# Substitutions in a nanobody directed against LuxU

The starting design is a 114-residue nanobody modelled against a largely helical face of the phosphorelay protein LuxU from *Vibrio brasiliensis*. Structures and substitution effects alike are inferred computationally, not measured.

Target sequence: MEYSCTELNYLINNVCFGNEADAMSLIKNLRSEILALGICCDPTSQSFVSIEDISSRKHKLVGSSGLLGLFSLSKYLREIVFIDGQFEYNYYTFVASIRAIISYLDELIRQLGKGKSYRCTCHIE

Starting nanobody: QVQLVESGGGLVQVGGSLRLSCVVSGSVSRIYAIGWYRQAPGKRREMVADIITGDRIFYAGSVKGRFTISRDNAKKTSYLQMNNVKPEDTGVYYCRLISYDIYWGQGTQVTVSS

Here is the predicted structure of the unmutated complex.
């Protein structure tokens, strides 16, 4: 997933009605939920949960990212497959994906934190 | 720009063998996982075999001991060796790559005849 100025502008303008603080809060919350899902996938964690719970949480993240207009992330999450009874596979599959997801969200946060009125001037072209 | 091209599918007799190949073309910064999924008509797509970061290999229970996944890093190719095939192995086999994006091939049909 690459940074999308179009997706960030949609979030700010069409979802948050120009409120950049709200956009930042939504992105940071989504980032926190992604990391929490990784912990819940870890069979050695005290937070480890059932396949139904990790699948439900991922499905909610697919939905919430889509509602925010973060379609690249929504598609990426949808493509992650969890398999019943394959606890280590599910964990290592999610770990394999998490670096790309966090990099995408951190780039959105970085662009938003610049405080500039121009959102499409960085690396779009 | 990144494409996965599967080959080696076709008709195979019960108990026979088939070798699938997945060639990764284009610039890929990192390969975090490369593997094989399959989908039979009217069924969900299911994992068959996967190589994940750190040379961790996973198999579906239904293929364990019969199928072997491997990769050739120099050729950017993943292989699925299918031995002792069964009618239930019939389906479309997809290569999937996890990188900074998730890529799928177009699939290759495997049909096991009785």

Residues are numbered sequentially along each chain, without an antibody numbering scheme. The binder's CDR2 and framework residues Tyr37 and Met47 surround target Tyr89, with CDR2 extending to Tyr92. CDR3 lies against target Met1, Tyr76, Glu79, Ala96 and Ala100, while CDR1 reaches Ala96 and Arg99. Each trial modifies the baseline, the best design up to that point.

## 1. F58H

Binder Phe58, in CDR2, packs against target Glu88 and Tyr89. F58H is predicted to be strongly detrimental to binding and is discarded. The variant has no reliable pose; histidine's smaller, more polar ring may be a poor replacement for a hydrophobic surface here.

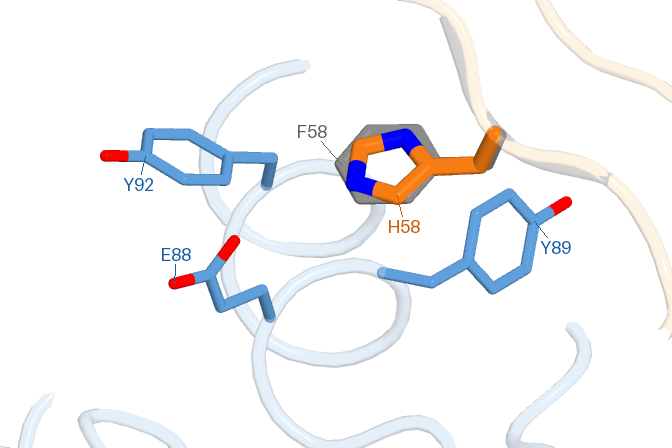
F58H overlaid on the baseline pose near target Glu88, Tyr89 and Tyr92, with the old side chain gray, the new one orange and target residues blue. Dashes in these pictures mark polar contacts in a single prediction; the discussion ignores those that don't recur across predictions.

## 2. R30D

R30D reverses the charge of binder Arg30, a CDR1 residue with no persistent target contact. Better binding is predicted, and the variant becomes the baseline. Asp30 makes no persistent contact either, so the contacts do not explain the gain.

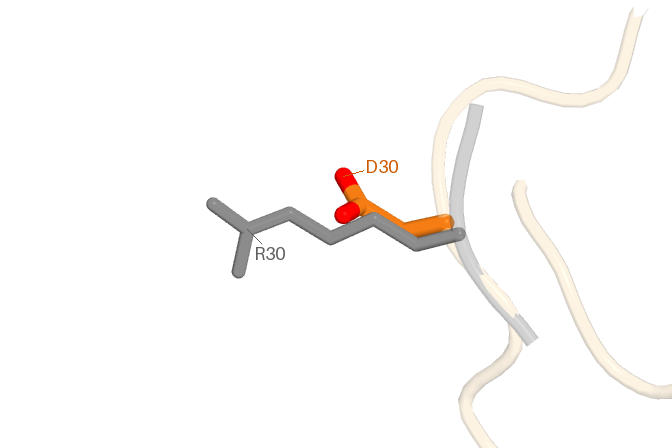
R30D, with no target residue near enough to draw.

## 3. Y32F

Y32F removes the hydroxyl from binder Tyr32, which rests on target Ala96 and Arg99. This form is expected to grip the target more tightly and is carried forward. Phe32 keeps both contacts, although binder Arg56 loses its hydrogen bond to target Tyr92. The site probably uses the ring, and omitting the hydroxyl may ease its burial.

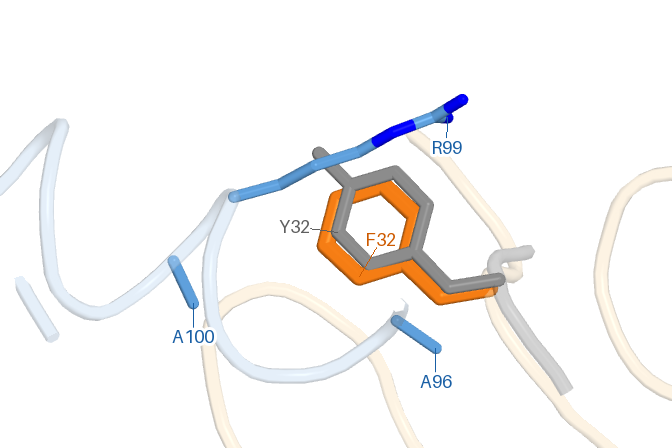
Y32F beside target Ala96, Arg99 and Ala100.

## 4. I98F

Binder Ile98, in CDR3, only grazes target Tyr76, Thr93 and Ser97. Incorporating I98F is predicted to reduce affinity, so isoleucine stays. Phe98 packs against all three and Ile80, and binder Phe32 reaches target Ala100. However, hydrogen bonds from binder Arg96 to target Tyr89 and binder Trp104 to target Glu79 disappear, suggesting that the bulkier ring displaces its neighbours.

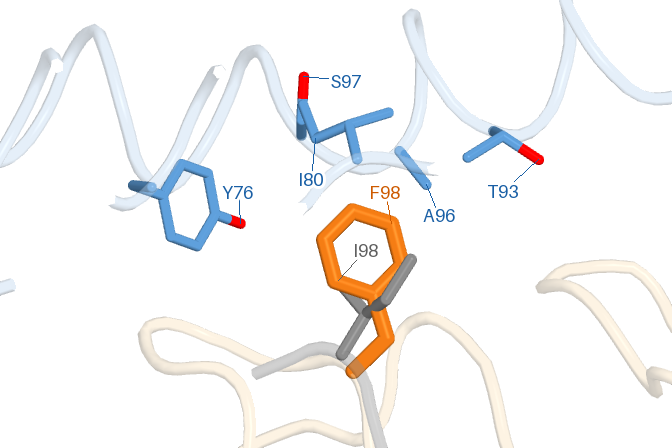
I98F among target Tyr76, Ile80, Thr93, Ala96 and Ser97.

## 5. Y100F

Binder Tyr100, in CDR3, packs against target Ala100 and Ser103 and forms a backbone-to-backbone hydrogen bond with Met1. Y100F makes essentially no difference to predicted complex formation and is not adopted. Phe100 preserves the backbone bond and rests on target Arg99 and Ala100, while binder Arg56 regains its bond to target Tyr92. The hydroxyl appears dispensable.

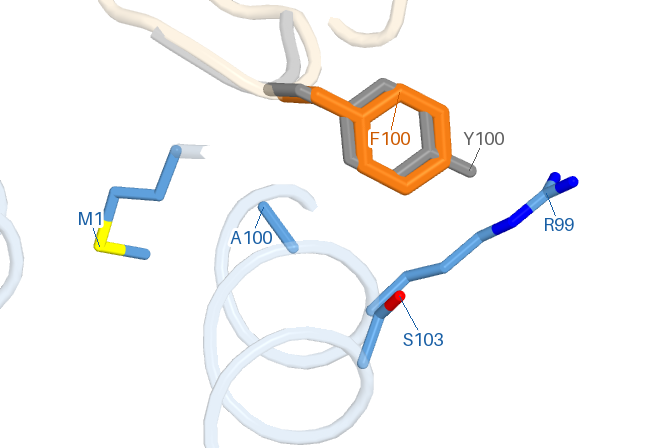
Y100F beside target Met1, Arg99, Ala100 and Ser103.

## 6. V28Y/I52L

Binder Val28, in CDR1, has no persistent target contact, whereas Ile52, in CDR2, lies on target Tyr89, Tyr92 and Thr93. V28Y/I52L is predicted to benefit binding and becomes the baseline.

Tyr28 likewise makes no lasting contact, and Leu52 keeps the same three partners. Binder Thr53 now packs against target Val95 and hydrogen-bonds to the Ala96 backbone, and binder Arg56 bonds to target Tyr92. Binder Phe32 leaves target Ala96, and the hydrogen bonds from binder Arg96 and Trp104 are lost. Leucine's different branching may seat CDR2 better, but neither substitution can be credited alone.

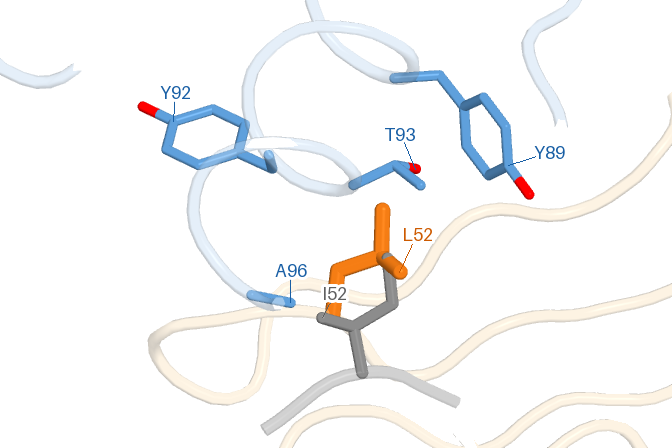
I52L against target Tyr89, Tyr92, Thr93 and Ala96.

## 7. D101N

D101N neutralizes binder Asp101, whose negative charge in CDR3 lies close to that of target Glu79. Binding is predicted to be about the same, and the baseline stands. Asn101 hydrogen-bonds to the backbone of target Met1. The apparent repulsion may cost little, perhaps because solvent screens it.

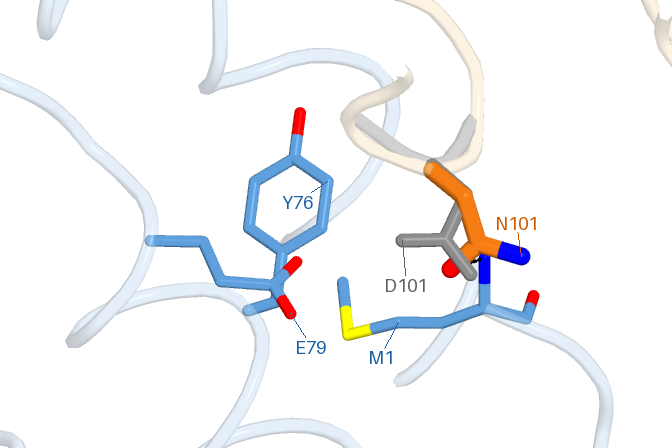
D101N near target Met1, Tyr76 and Glu79.

## 8. L52I/F58M

Binder Leu52 covers target Tyr89, Tyr92 and Thr93, and Phe58 covers Glu88, Tyr89 and Tyr92. The L52I/F58M form is expected to grip far less tightly and is rejected. Ile52 lacks the Thr93 contact and Met58 the Tyr92 contact. Binder Thr53 and Ile98 also lose their hold around target Ala96, although Phe32 returns there. Since isoleucine served in earlier baselines, the missing ring is the likelier cause, but the effects are not separated.

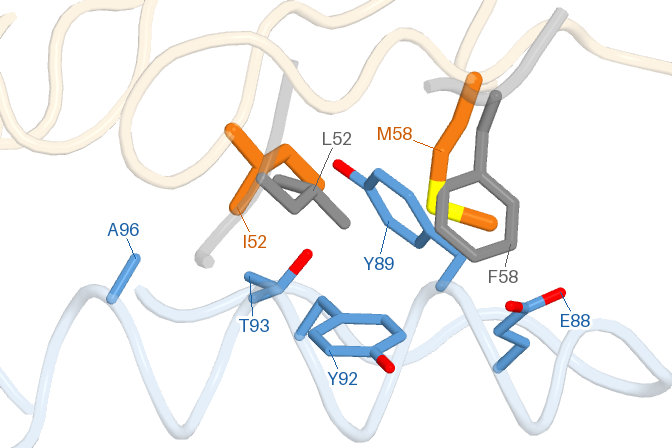
L52I/F58M beside target Glu88, Tyr89, Tyr92, Thr93 and Ala96.

## 9. F32Y/L52R

Binder Phe32 touches target Arg99, while Leu52 sits on Tyr89, Tyr92 and Thr93. Introducing F32Y/L52R is predicted to reduce affinity sharply, and neither change is kept. No dependable pose emerges. Tyr32 was accommodated at the start, so suspicion falls mainly on placing a long, charged arginine in a closely packed site.

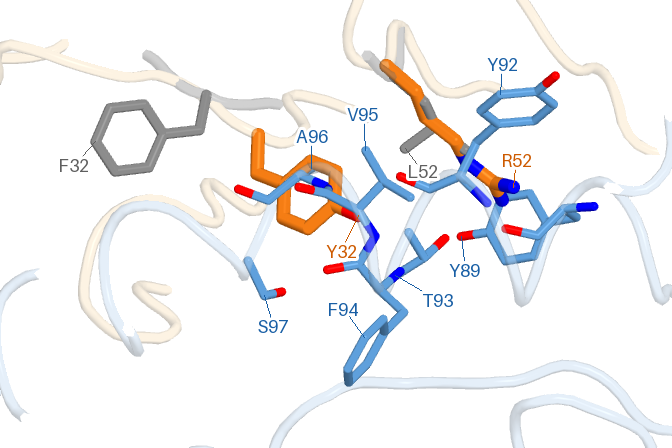
F32Y/L52R overlaid on the baseline pose, near target residues including Tyr89, Tyr92, Thr93 and Ala96.

## 10. D101M

D101M replaces binder Asp101, near target Glu79, with an uncharged, hydrophobic side chain. The predicted consequence for complex formation is negligible, and aspartate remains. Met101 just brushes target Met1 and Tyr76, while binder Thr53 gains packing against target Ala96. As with asparagine, the result suggests a permissive position.

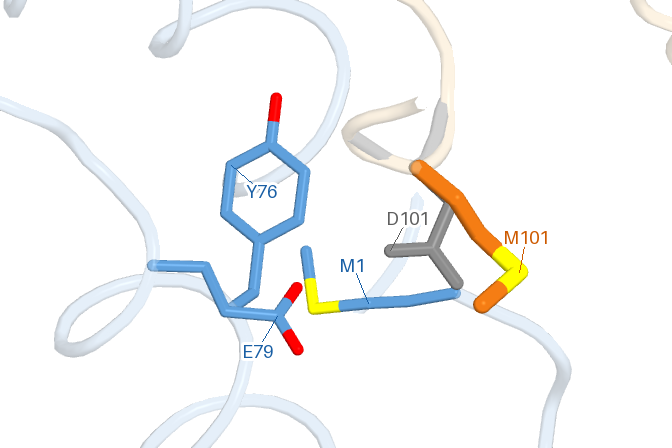
D101M near target Met1, Tyr76 and Glu79.

## 11. D50S/Y100M

Binder Asp50, in CDR2, both packs against and hydrogen-bonds to target Tyr89; binder Tyr100 contacts target Met1, Ala100 and Ser103. D50S/Y100M is predicted to be highly detrimental to binding and is dropped. The complex cannot be placed with confidence. Serine may be too short to reach Tyr89, and methionine lacks a flat ring, but either or both could be responsible.

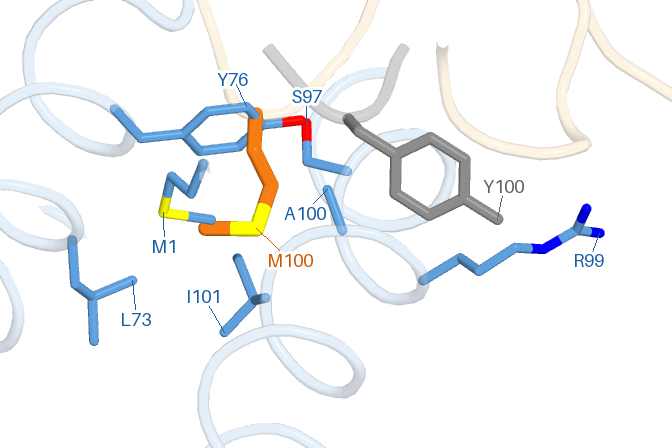
Y100M overlaid on the baseline pose, near target residues including Met1, Tyr76, Arg99 and Ala100.

## 12. Y100R

Y100R puts a positive charge where the ring of binder Tyr100 meets target Ala100 and Ser103. Worse binding is predicted, so tyrosine is retained. Arg100 keeps the backbone bond to target Met1 but loses the packing. Binder Trp104 leaves target Val81, though binder Phe32 gains target Ala96 and binder Asp101 no longer sits close to target Glu79. Given that phenylalanine is tolerated, the ring probably matters; nearby target Arg99 may also disfavor a positive charge.

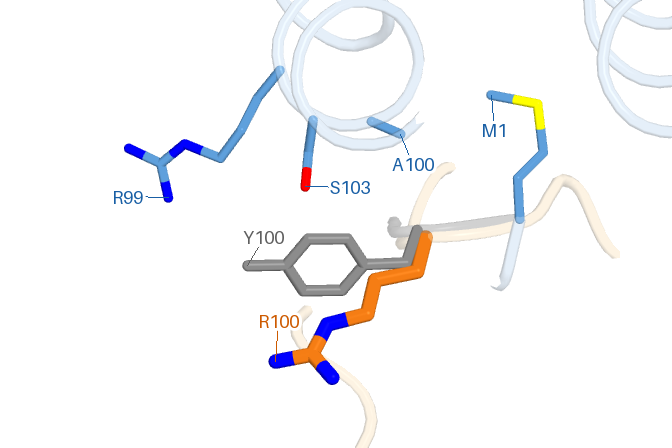
Y100R beside target Met1, Arg99, Ala100 and Ser103.

## 13. F58V

F58V shortens binder Phe58, which spans target Glu88, Tyr89 and Tyr92. This form is expected to hold the target far more weakly and is set aside. It yields no credible pose. Together with the histidine and methionine variants, it suggests that the site needs a large, nonpolar ring, with hydrophobicity alone insufficient.

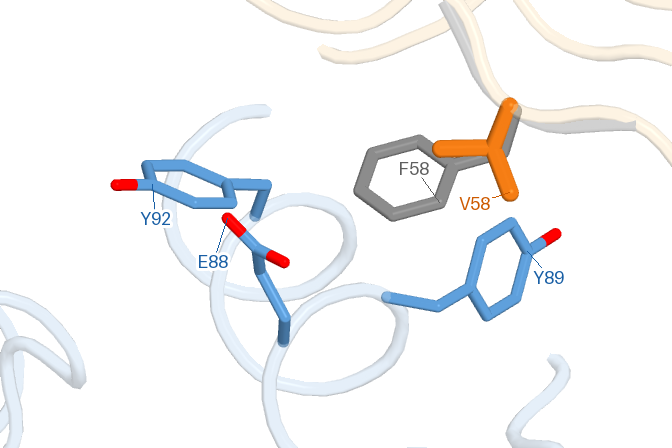
F58V overlaid on the baseline pose near target Glu88, Tyr89 and Tyr92.

## 14. Y100F

Y100F is revisited in the current baseline, where binder Tyr100 still contacts target Met1, Ala100 and Ser103. The substitution is not predicted to alter affinity appreciably, and the baseline is unchanged. Phe100 reproduces all three contacts, again implying that the hydroxyl contributes little.

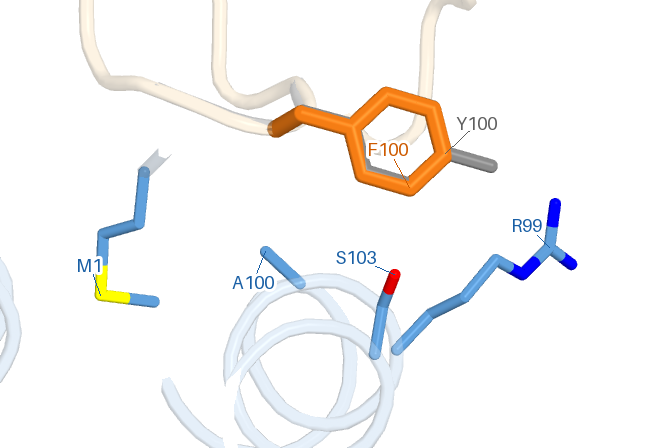
Y100F near target Met1, Arg99, Ala100 and Ser103.

## 15. L52R/D101N

Binder Leu52 packs against target Tyr89, Tyr92 and Thr93, and binder Asp101 neighbours target Glu79. L52R/D101N brings a large predicted loss in complex formation and is rejected. The pose becomes uncertain. Because D101N alone is neutral, Arg52 is the probable cause, consistent with trial 9.

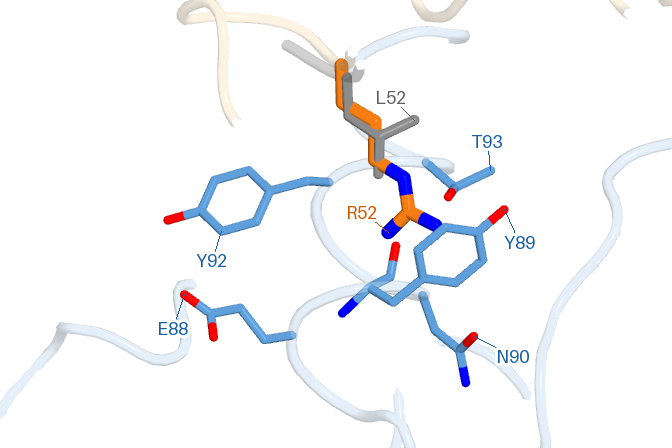
L52R overlaid on the baseline pose near target Glu88, Tyr89, Asn90, Tyr92 and Thr93.

## 16. R56G

Binder Arg56, in CDR2, lies against target Tyr92 and hydrogen-bonds to it. R56G is predicted to impair binding severely and is not retained. Gly56 makes no lasting contact; binder Thr53 loses target Val95 and Ala96, and binder Ile102 loses target Ile80. New contacts from binder Asp55, Phe32 and Arg96, to target Tyr92, Ala96 and Tyr89 respectively, evidently do not compensate. Glycine probably both removes an anchor and loosens the loop.

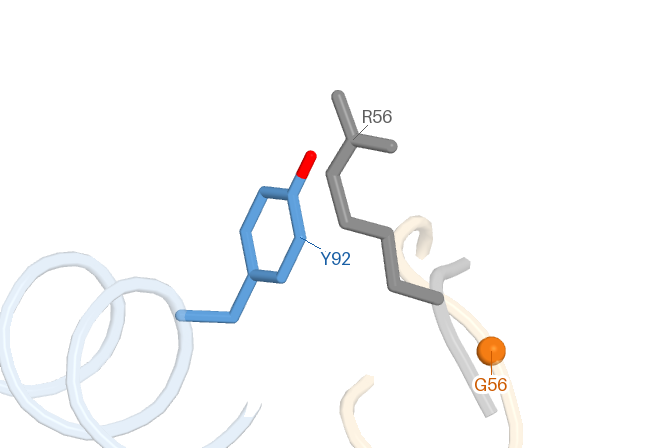
R56G beside target Tyr92.

## The resulting design and the target's preferences

The best design comes from trial 6 and carries V28Y/R30D/Y32F/I52L. It is predicted to bind far better than the starting nanobody, with a confidently modelled interface.

Final nanobody: QVQLVESGGGLVQVGGSLRLSCVVSGSYSDIFAIGWYRQAPGKRREMVADILTGDRIFYAGSVKGRFTISRDNAKKTSYLQMNNVKPEDTGVYYCRLISYDIYWGQGTQVTVSS

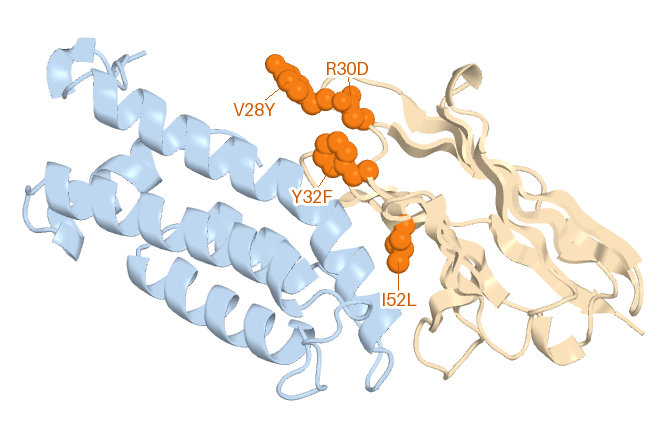
The final complex, with the target pale blue, the binder pale orange and side chains that differ from the start as orange spheres.

The predictions favor a binder built around target Tyr89 and Tyr92. On the binder, this means phenylalanine at 58, an aliphatic residue at 52 (leucine in the best design) and arginine at 56. Asp50 and Tyr37 hydrogen-bond to target Tyr89, and Thr53 to the target Ala96 backbone, though none is tested alone. Around target Arg99 and Ala100, the predictions favor aromatic rings: phenylalanine at binder position 32, and tyrosine or phenylalanine at 100. Position 101 accepts acidic, polar or hydrophobic side chains, while Asp30 is favored for reasons the contacts leave open.

The changes to avoid, by the same predictions, are replacing the Phe58 ring, putting arginine at binder position 52 or 100, cutting Arg56 back to glycine and enlarging Ile98 to phenylalanine, even though that adds contacts.